The target was the iron-only hydrogenase system regulator from Bacillota: MEERVAIIGIFITDSSAAAKVNDLLHEYSDCIIGRMGVPCREKSMNIISIIVSAEPGRISALSGRLGRIEGISSKAMQAQVKPGASS

The starting antibody Fv had these heavy and light chains, each numbered sequentially: VH: QVQLVQSGAEVKKPGASVKVSCKASGYRFAFSAMHWVRQAPGQGLEWMGYIKPYFDETNYHQNFKDRVTMTRDTSISTAYMELSRLRSDDTAVYYCARESHSGFIPSGFDPWGQGTTVTVSS VL: DIVMSQSPSSLSASVGDRVTITCKSSQSLYDGGFGKDLLAWYQQKPGKSPKLLIYWADKLESGVPDRFSGSGSGTDFTLTISSLQPEDFATYYCQQYLDGFTFGQGTKLEIK

Every structure and binding outcome here was predicted by computer, and none was measured.

## Step 1: light G32->V

We began in CDR-L1, with valine replacing light G32, which grazed target P39 and N46. In a word, the prediction was worse. No reliable pose emerged to tell us why. The starting design remained the template, meaning the best design so far, on which the next mutation was made.

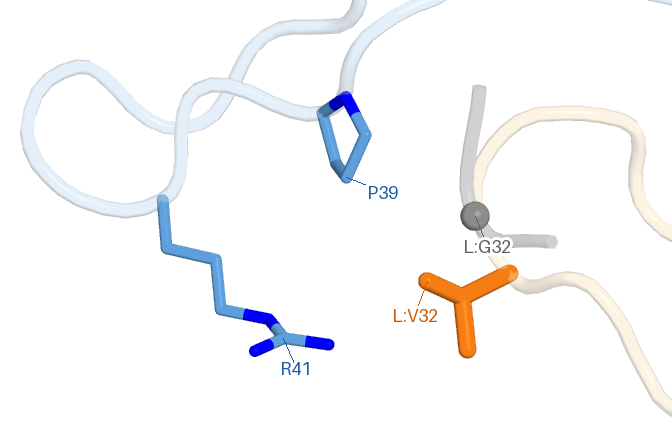
Light G32->V is shown near target P39 and R41, with the old residue gray, the new one orange and target residues blue. Each close-up shows one of several predicted models, with close polar atoms joined by dashes; only those that persist from model to model count as bonds in the text.

## Step 2: light G33->I

Next door, light G33 only brushed target G37, V38 and P39. Isoleucine, placed in the template, shifted predicted binding very favorably and was kept. It packed against all three, plus target N46 and I48, while light F34 gained contacts with target A18, N22 and I48. The branched hydrocarbon probably covered a largely nonpolar patch of strand and helped seat its neighbor.

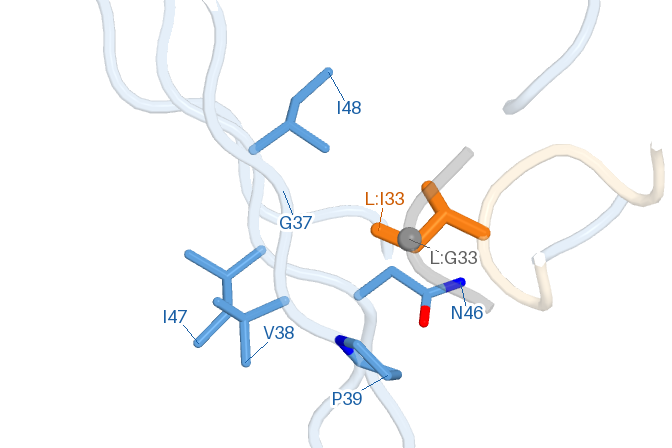
Light G33->I is shown with target G37, V38, P39, N46, I47 and I48.

## Step 3: heavy F104->G

In CDR-H3, heavy F104 lay against target L25, R35, M36, G37, I48 and I50, its backbone hydrogen-bonded to target N22. With glycine engineered in, the target was expected to find the antibody a far looser partner. The pose became uncertain. Removing the ring presumably emptied a hydrophobic space between the target's helix and strands.

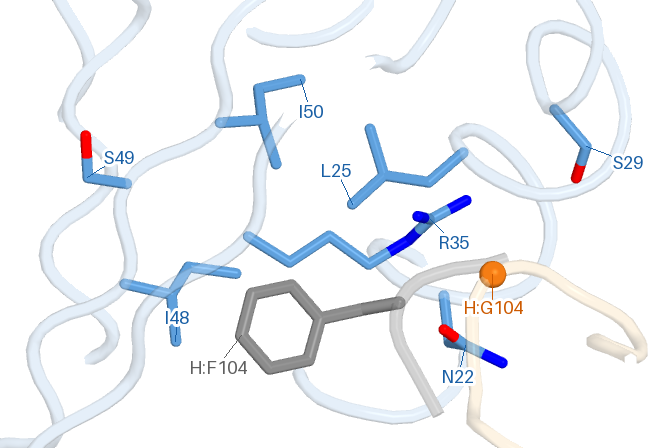
Heavy F104->G is superposed among target residues including L25, R35, I48 and I50.

## Step 4: heavy G103->A

Heavy G103 used its backbone to hydrogen-bond with target S29 and R35. Carrying alanine there, the modelled complex appeared far less stable than the template and had no convincing pose. I suspect that even a methyl group was too bulky, or that the loop needed backbone angles easiest for glycine.

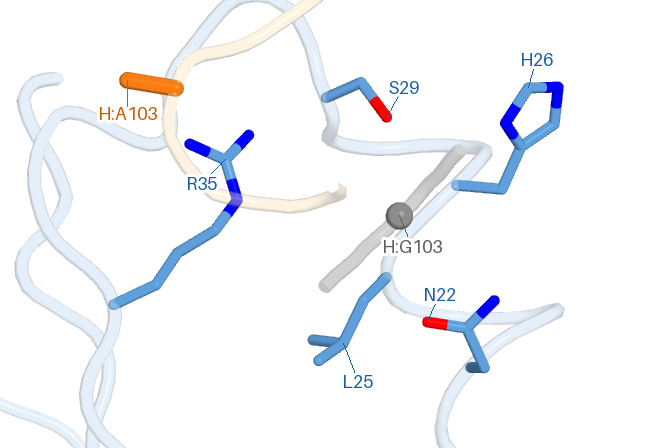
Heavy G103->A is superposed beside target N22, L25, H26, S29 and R35.

## Step 5: heavy F31->I

Over in CDR-H1, heavy F31 rested on target D30, C31, I33 and S53. Predicted affinity for the isoleucine variant stayed about the same, and the template was unchanged. Isoleucine retained target D30 and I33. Meanwhile, heavy R28 gained a hydrogen bond to the backbone of target S53, and heavy F55 lost target I51. A smaller hydrophobic group apparently sufficed, perhaps because gains offset losses.

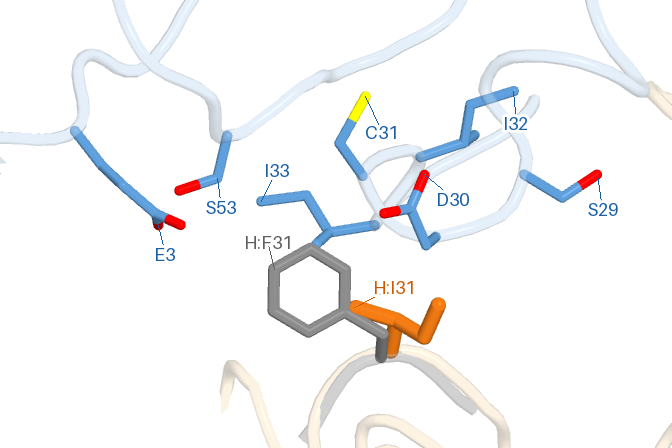
Heavy F31->I is shown with target residues including D30, C31, I33 and S53.

## Step 6: heavy R28->N

In the same loop, heavy R28 formed a salt bridge with target E3 and a hydrogen bond to the backbone of target D30. If I had to sum up the prediction for asparagine, it would be much worse. The antibody adopted a different pose, with the new residue just grazing target T13. Short and neutral, asparagine probably could not replace arginine's charged anchor.

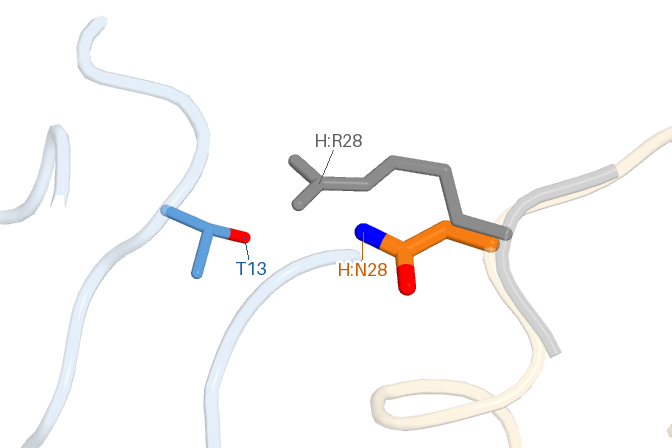
Heavy R28->N is shown near target T13, with the two binders superposed.

## Step 7: heavy Y54->H

Heavy Y54, in CDR-H2, packed against target I33 and S53 and hydrogen-bonded to that serine. Putting histidine into the template shifted predicted binding very unfavorably. There was no dependable pose, but the smaller, more polar ring may have covered target I33 poorly.

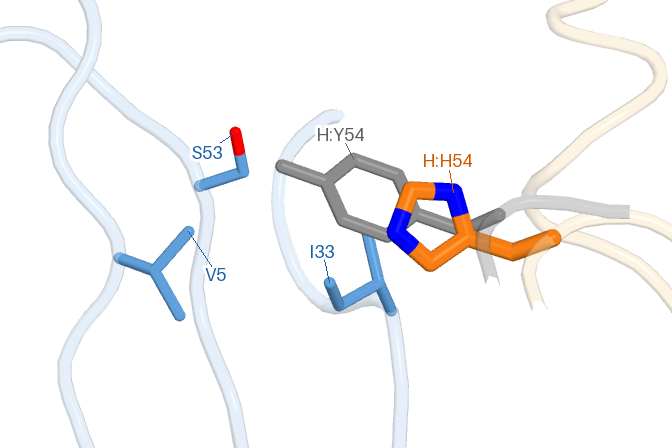
Heavy Y54->H is shown with target V5, I33 and S53.

## Step 8: heavy F55->I

Its neighbor, heavy F55, leaned on target I33 and I51. With isoleucine built in, the antibody was predicted to be a much looser partner. The new residue made no consistent target contact. Heavy R28 also lost its hydrogen bond to target D30, and heavy F104 its contact with target G37. Hydrophobicity alone seemed insufficient without the ring's reach and flat shape.

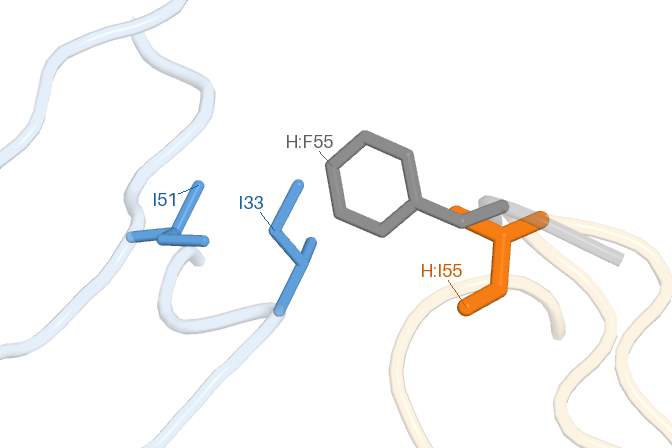
Heavy F55->I is shown with target I33 and I51.

## Step 9: heavy Y54->A

We returned to heavy Y54, still lying on target I33 and S53. With alanine in its place, the computed complex looked far less stable than the template. No trustworthy pose came back. A lone methyl group presumably replaced neither the ring's packing nor its hydrogen bonding.

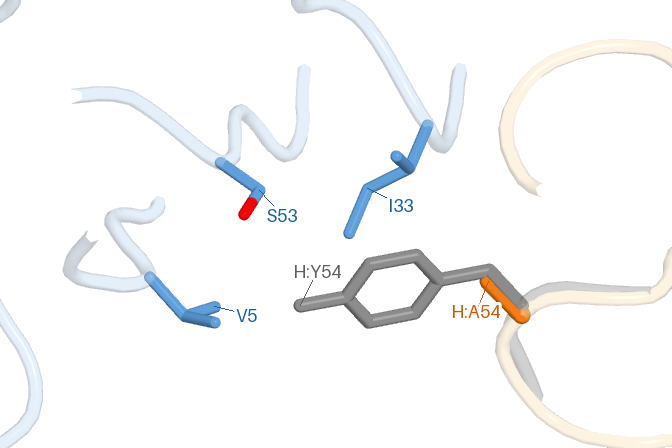
Heavy Y54->A is superposed beside target V5, I33 and S53.

## Step 10: light G32->E

Light G32 now made only glancing contact with target N46. Predicted affinity for the glutamate variant went up, and it became the template. Glutamate packed against target P39 and formed a salt bridge with target R41. Since valine had fared worse here, the benefit probably came from reaching a complementary charge more than from adding bulk.

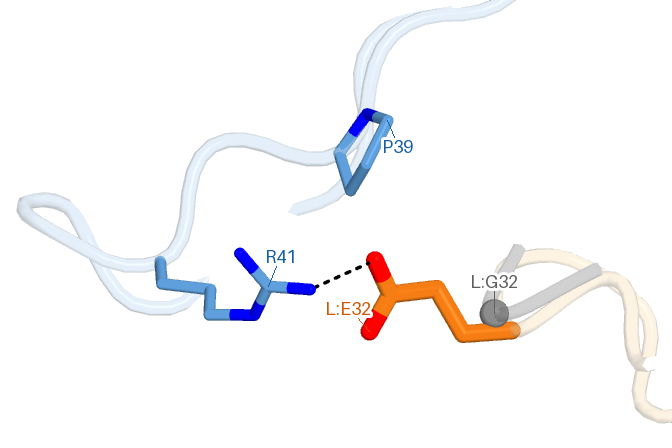
Light G32->E is shown with target P39 and R41.

## Step 11: heavy H101->E

Back in CDR-H3, heavy H101 lay against target R35. My short verdict on the prediction for glutamate was far worse. You might have expected another salt bridge, but no credible pose appeared. Perhaps the arginine favored a flat ring to lie against, or the acid could not reach a useful geometry.

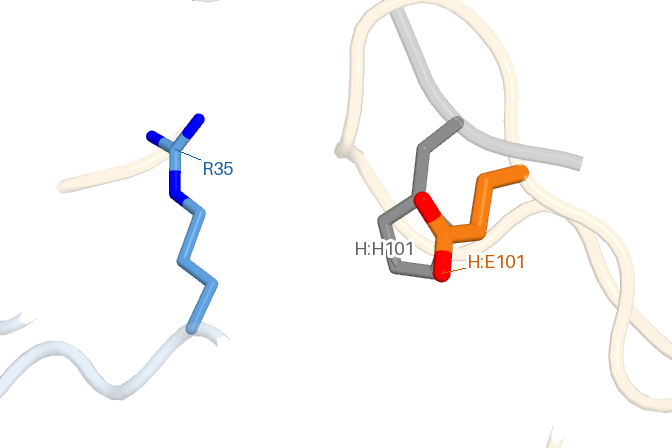
Heavy H101->E is shown with target R35.

## Step 12: light F34->Y

Light F34, in CDR-L1, nestled against target A18, N22 and I48. Tyrosine, introduced into the template, moved predicted binding sharply in the unfavorable direction. It held no lasting target contact, and light I33 lost its packing against target I48. The added hydroxyl was probably too large or too polar for this spot.

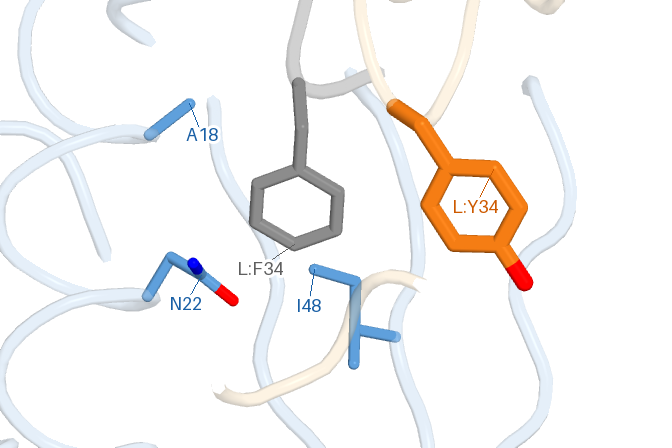
Light F34->Y is shown with target A18, N22 and I48.

## Step 13: heavy I105->H

Heavy I105, in CDR-H3, touched N22 on the target's helix. Given histidine there, the target was predicted to find a far weaker partner. The pose was unresolved, so I can only suggest that a polar ring fitted less well than a compact aliphatic group.

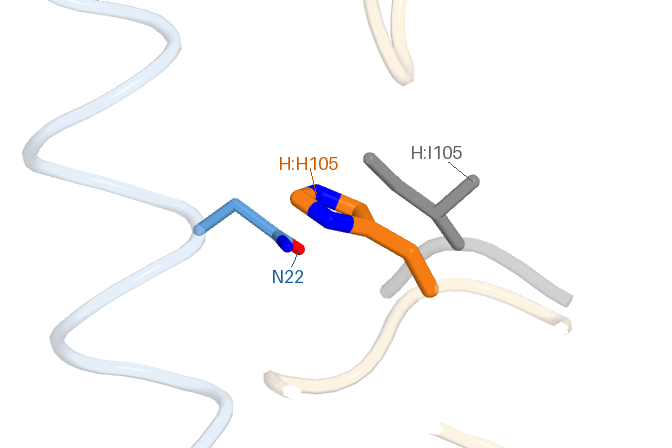
Heavy I105->H is superposed beside target N22.

## Step 14: heavy Y54->F

In this template, heavy Y54 packed against target I33 and S53 without its earlier hydrogen bond. Carrying phenylalanine, the modelled complex appeared much less stable. The antibody sat differently, putting the ring against target F11, M45 and S73. That suggested the hydroxyl mattered, although the template's contacts did not explain how.

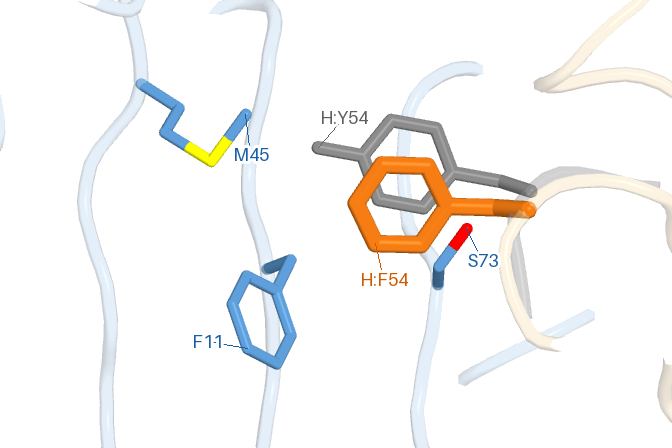
Heavy Y54->F is shown with target F11, M45 and S73, with the two binders superposed.

## Step 15: heavy F104->G

Glycine replaced heavy F104 again, now with light E32 present. The phenylalanine had contacted target R35, M36, G37, I48 and I50. Predicted affinity fell steeply, once more without a reliable pose. The added salt bridge apparently could not compensate for losing this central packing.

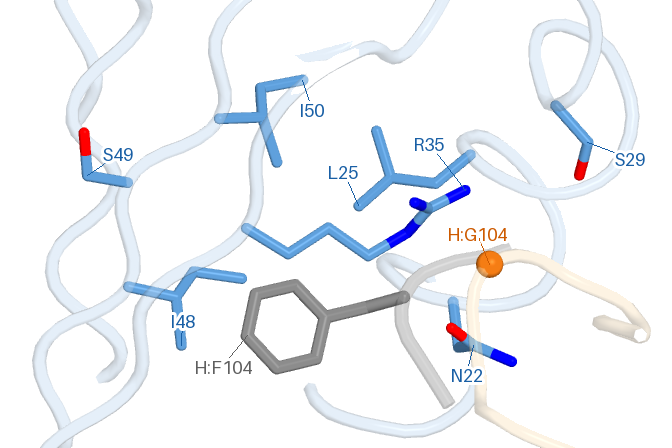
Heavy F104->G is superposed among target residues including N22, R35, I48 and I50.

## Step 16: heavy F104->Y

Next came tyrosine at heavy F104, preserving the ring that lay on those same strands. Summed up briefly, the prediction was much worse. No clear pose emerged. Burying a hydroxyl near target I48 and I50 would plausibly cause crowding or leave it without a hydrogen-bond partner.

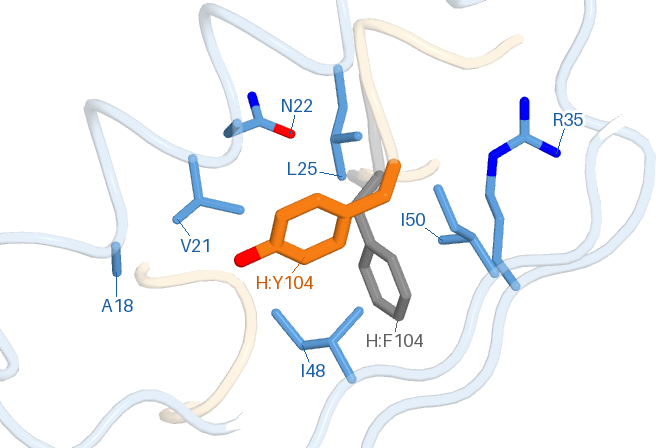
Heavy F104->Y is shown with target residues including V21, L25, I48 and I50.

## Step 17: heavy S102->Y

Heavy S102, also in CDR-H3, met the target only through a backbone hydrogen bond to N22. Tyrosine, placed in the template, shifted predicted binding favorably and was carried forward. It kept that bond, packed along target N22, D23 and H26, and hydrogen-bonded to D23. A broad ring with a polar tip seemed well suited to this polar face of the helix.

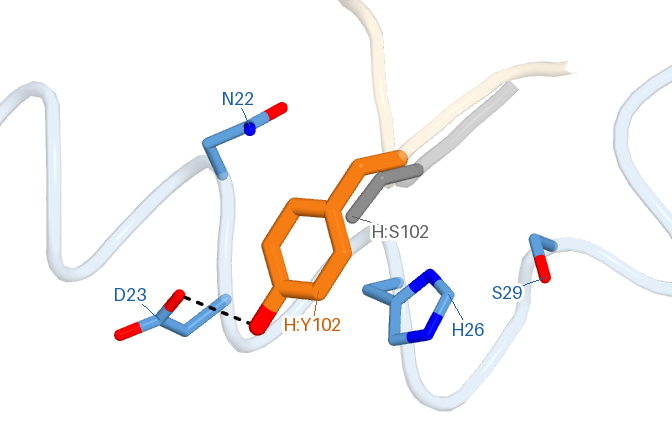
Heavy S102->Y is shown with target N22, D23, H26 and S29.

## Step 18: heavy G103->T

The backbone of heavy G103 now hydrogen-bonded to target H26 and R35. With threonine engineered in, the antibody was expected to be a far looser partner. It could not be placed with confidence. As with alanine, the likely trouble was crowding or strain in the loop.

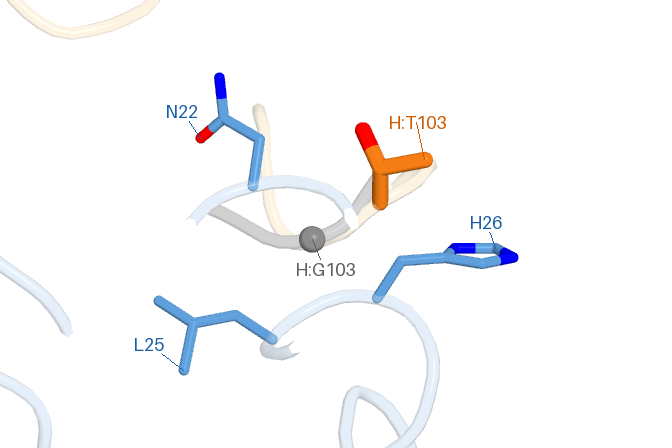
Heavy G103->T is shown with target N22, L25 and H26.

## What the predictions favored

The best design of the series combined light G33->I, light G32->E and heavy S102->Y: VH: QVQLVQSGAEVKKPGASVKVSCKASGYRFAFSAMHWVRQAPGQGLEWMGYIKPYFDETNYHQNFKDRVTMTRDTSISTAYMELSRLRSDDTAVYYCARESHYGFIPSGFDPWGQGTTVTVSS VL: DIVMSQSPSSLSASVGDRVTITCKSSQSLYDEIFGKDLLAWYQQKPGKSPKLLIYWADKLESGVPDRFSGSGSGTDFTLTISSLQPEDFATYYCQQYLDGFTFGQGTKLEIK

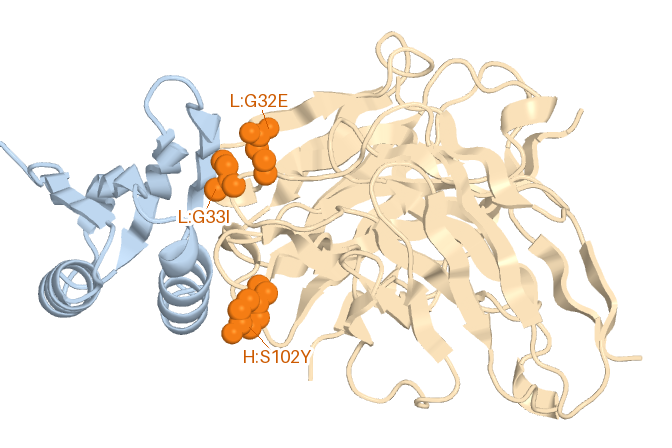
The whole complex is shown with the target pale blue, the binder pale orange and side chains differing from the start as orange spheres.

This design had a confidently modelled interface and was predicted to bind far better than the start. So what did the target want?

At the center, the predictions favored phenylalanine at heavy 104, between the target's helix and strands, with glycine at heavy 103. Around them, they preferred histidine at heavy 101 against target R35, and tyrosine at heavy 102 and isoleucine at heavy 105 along the helix. Near target I33, they favored tyrosine at heavy 54 and phenylalanine at heavy 55, while heavy 31 accepted either phenylalanine or isoleucine.

The light chain did best with hydrophobic isoleucine at 33 and phenylalanine at 34. Complementary charges flanked this packing, with heavy R28 meeting target E3 and light E32 meeting target R41.

The predictions argued against enlarging heavy G103, neutralizing heavy R28, putting valine at light 32 or histidine at heavy 105, and assuming that an acid would suit every target arginine. They also warned against treating phenylalanine and tyrosine as interchangeable: adding a hydroxyl at heavy 104 or light 34 was very costly, and so was removing one at heavy 54.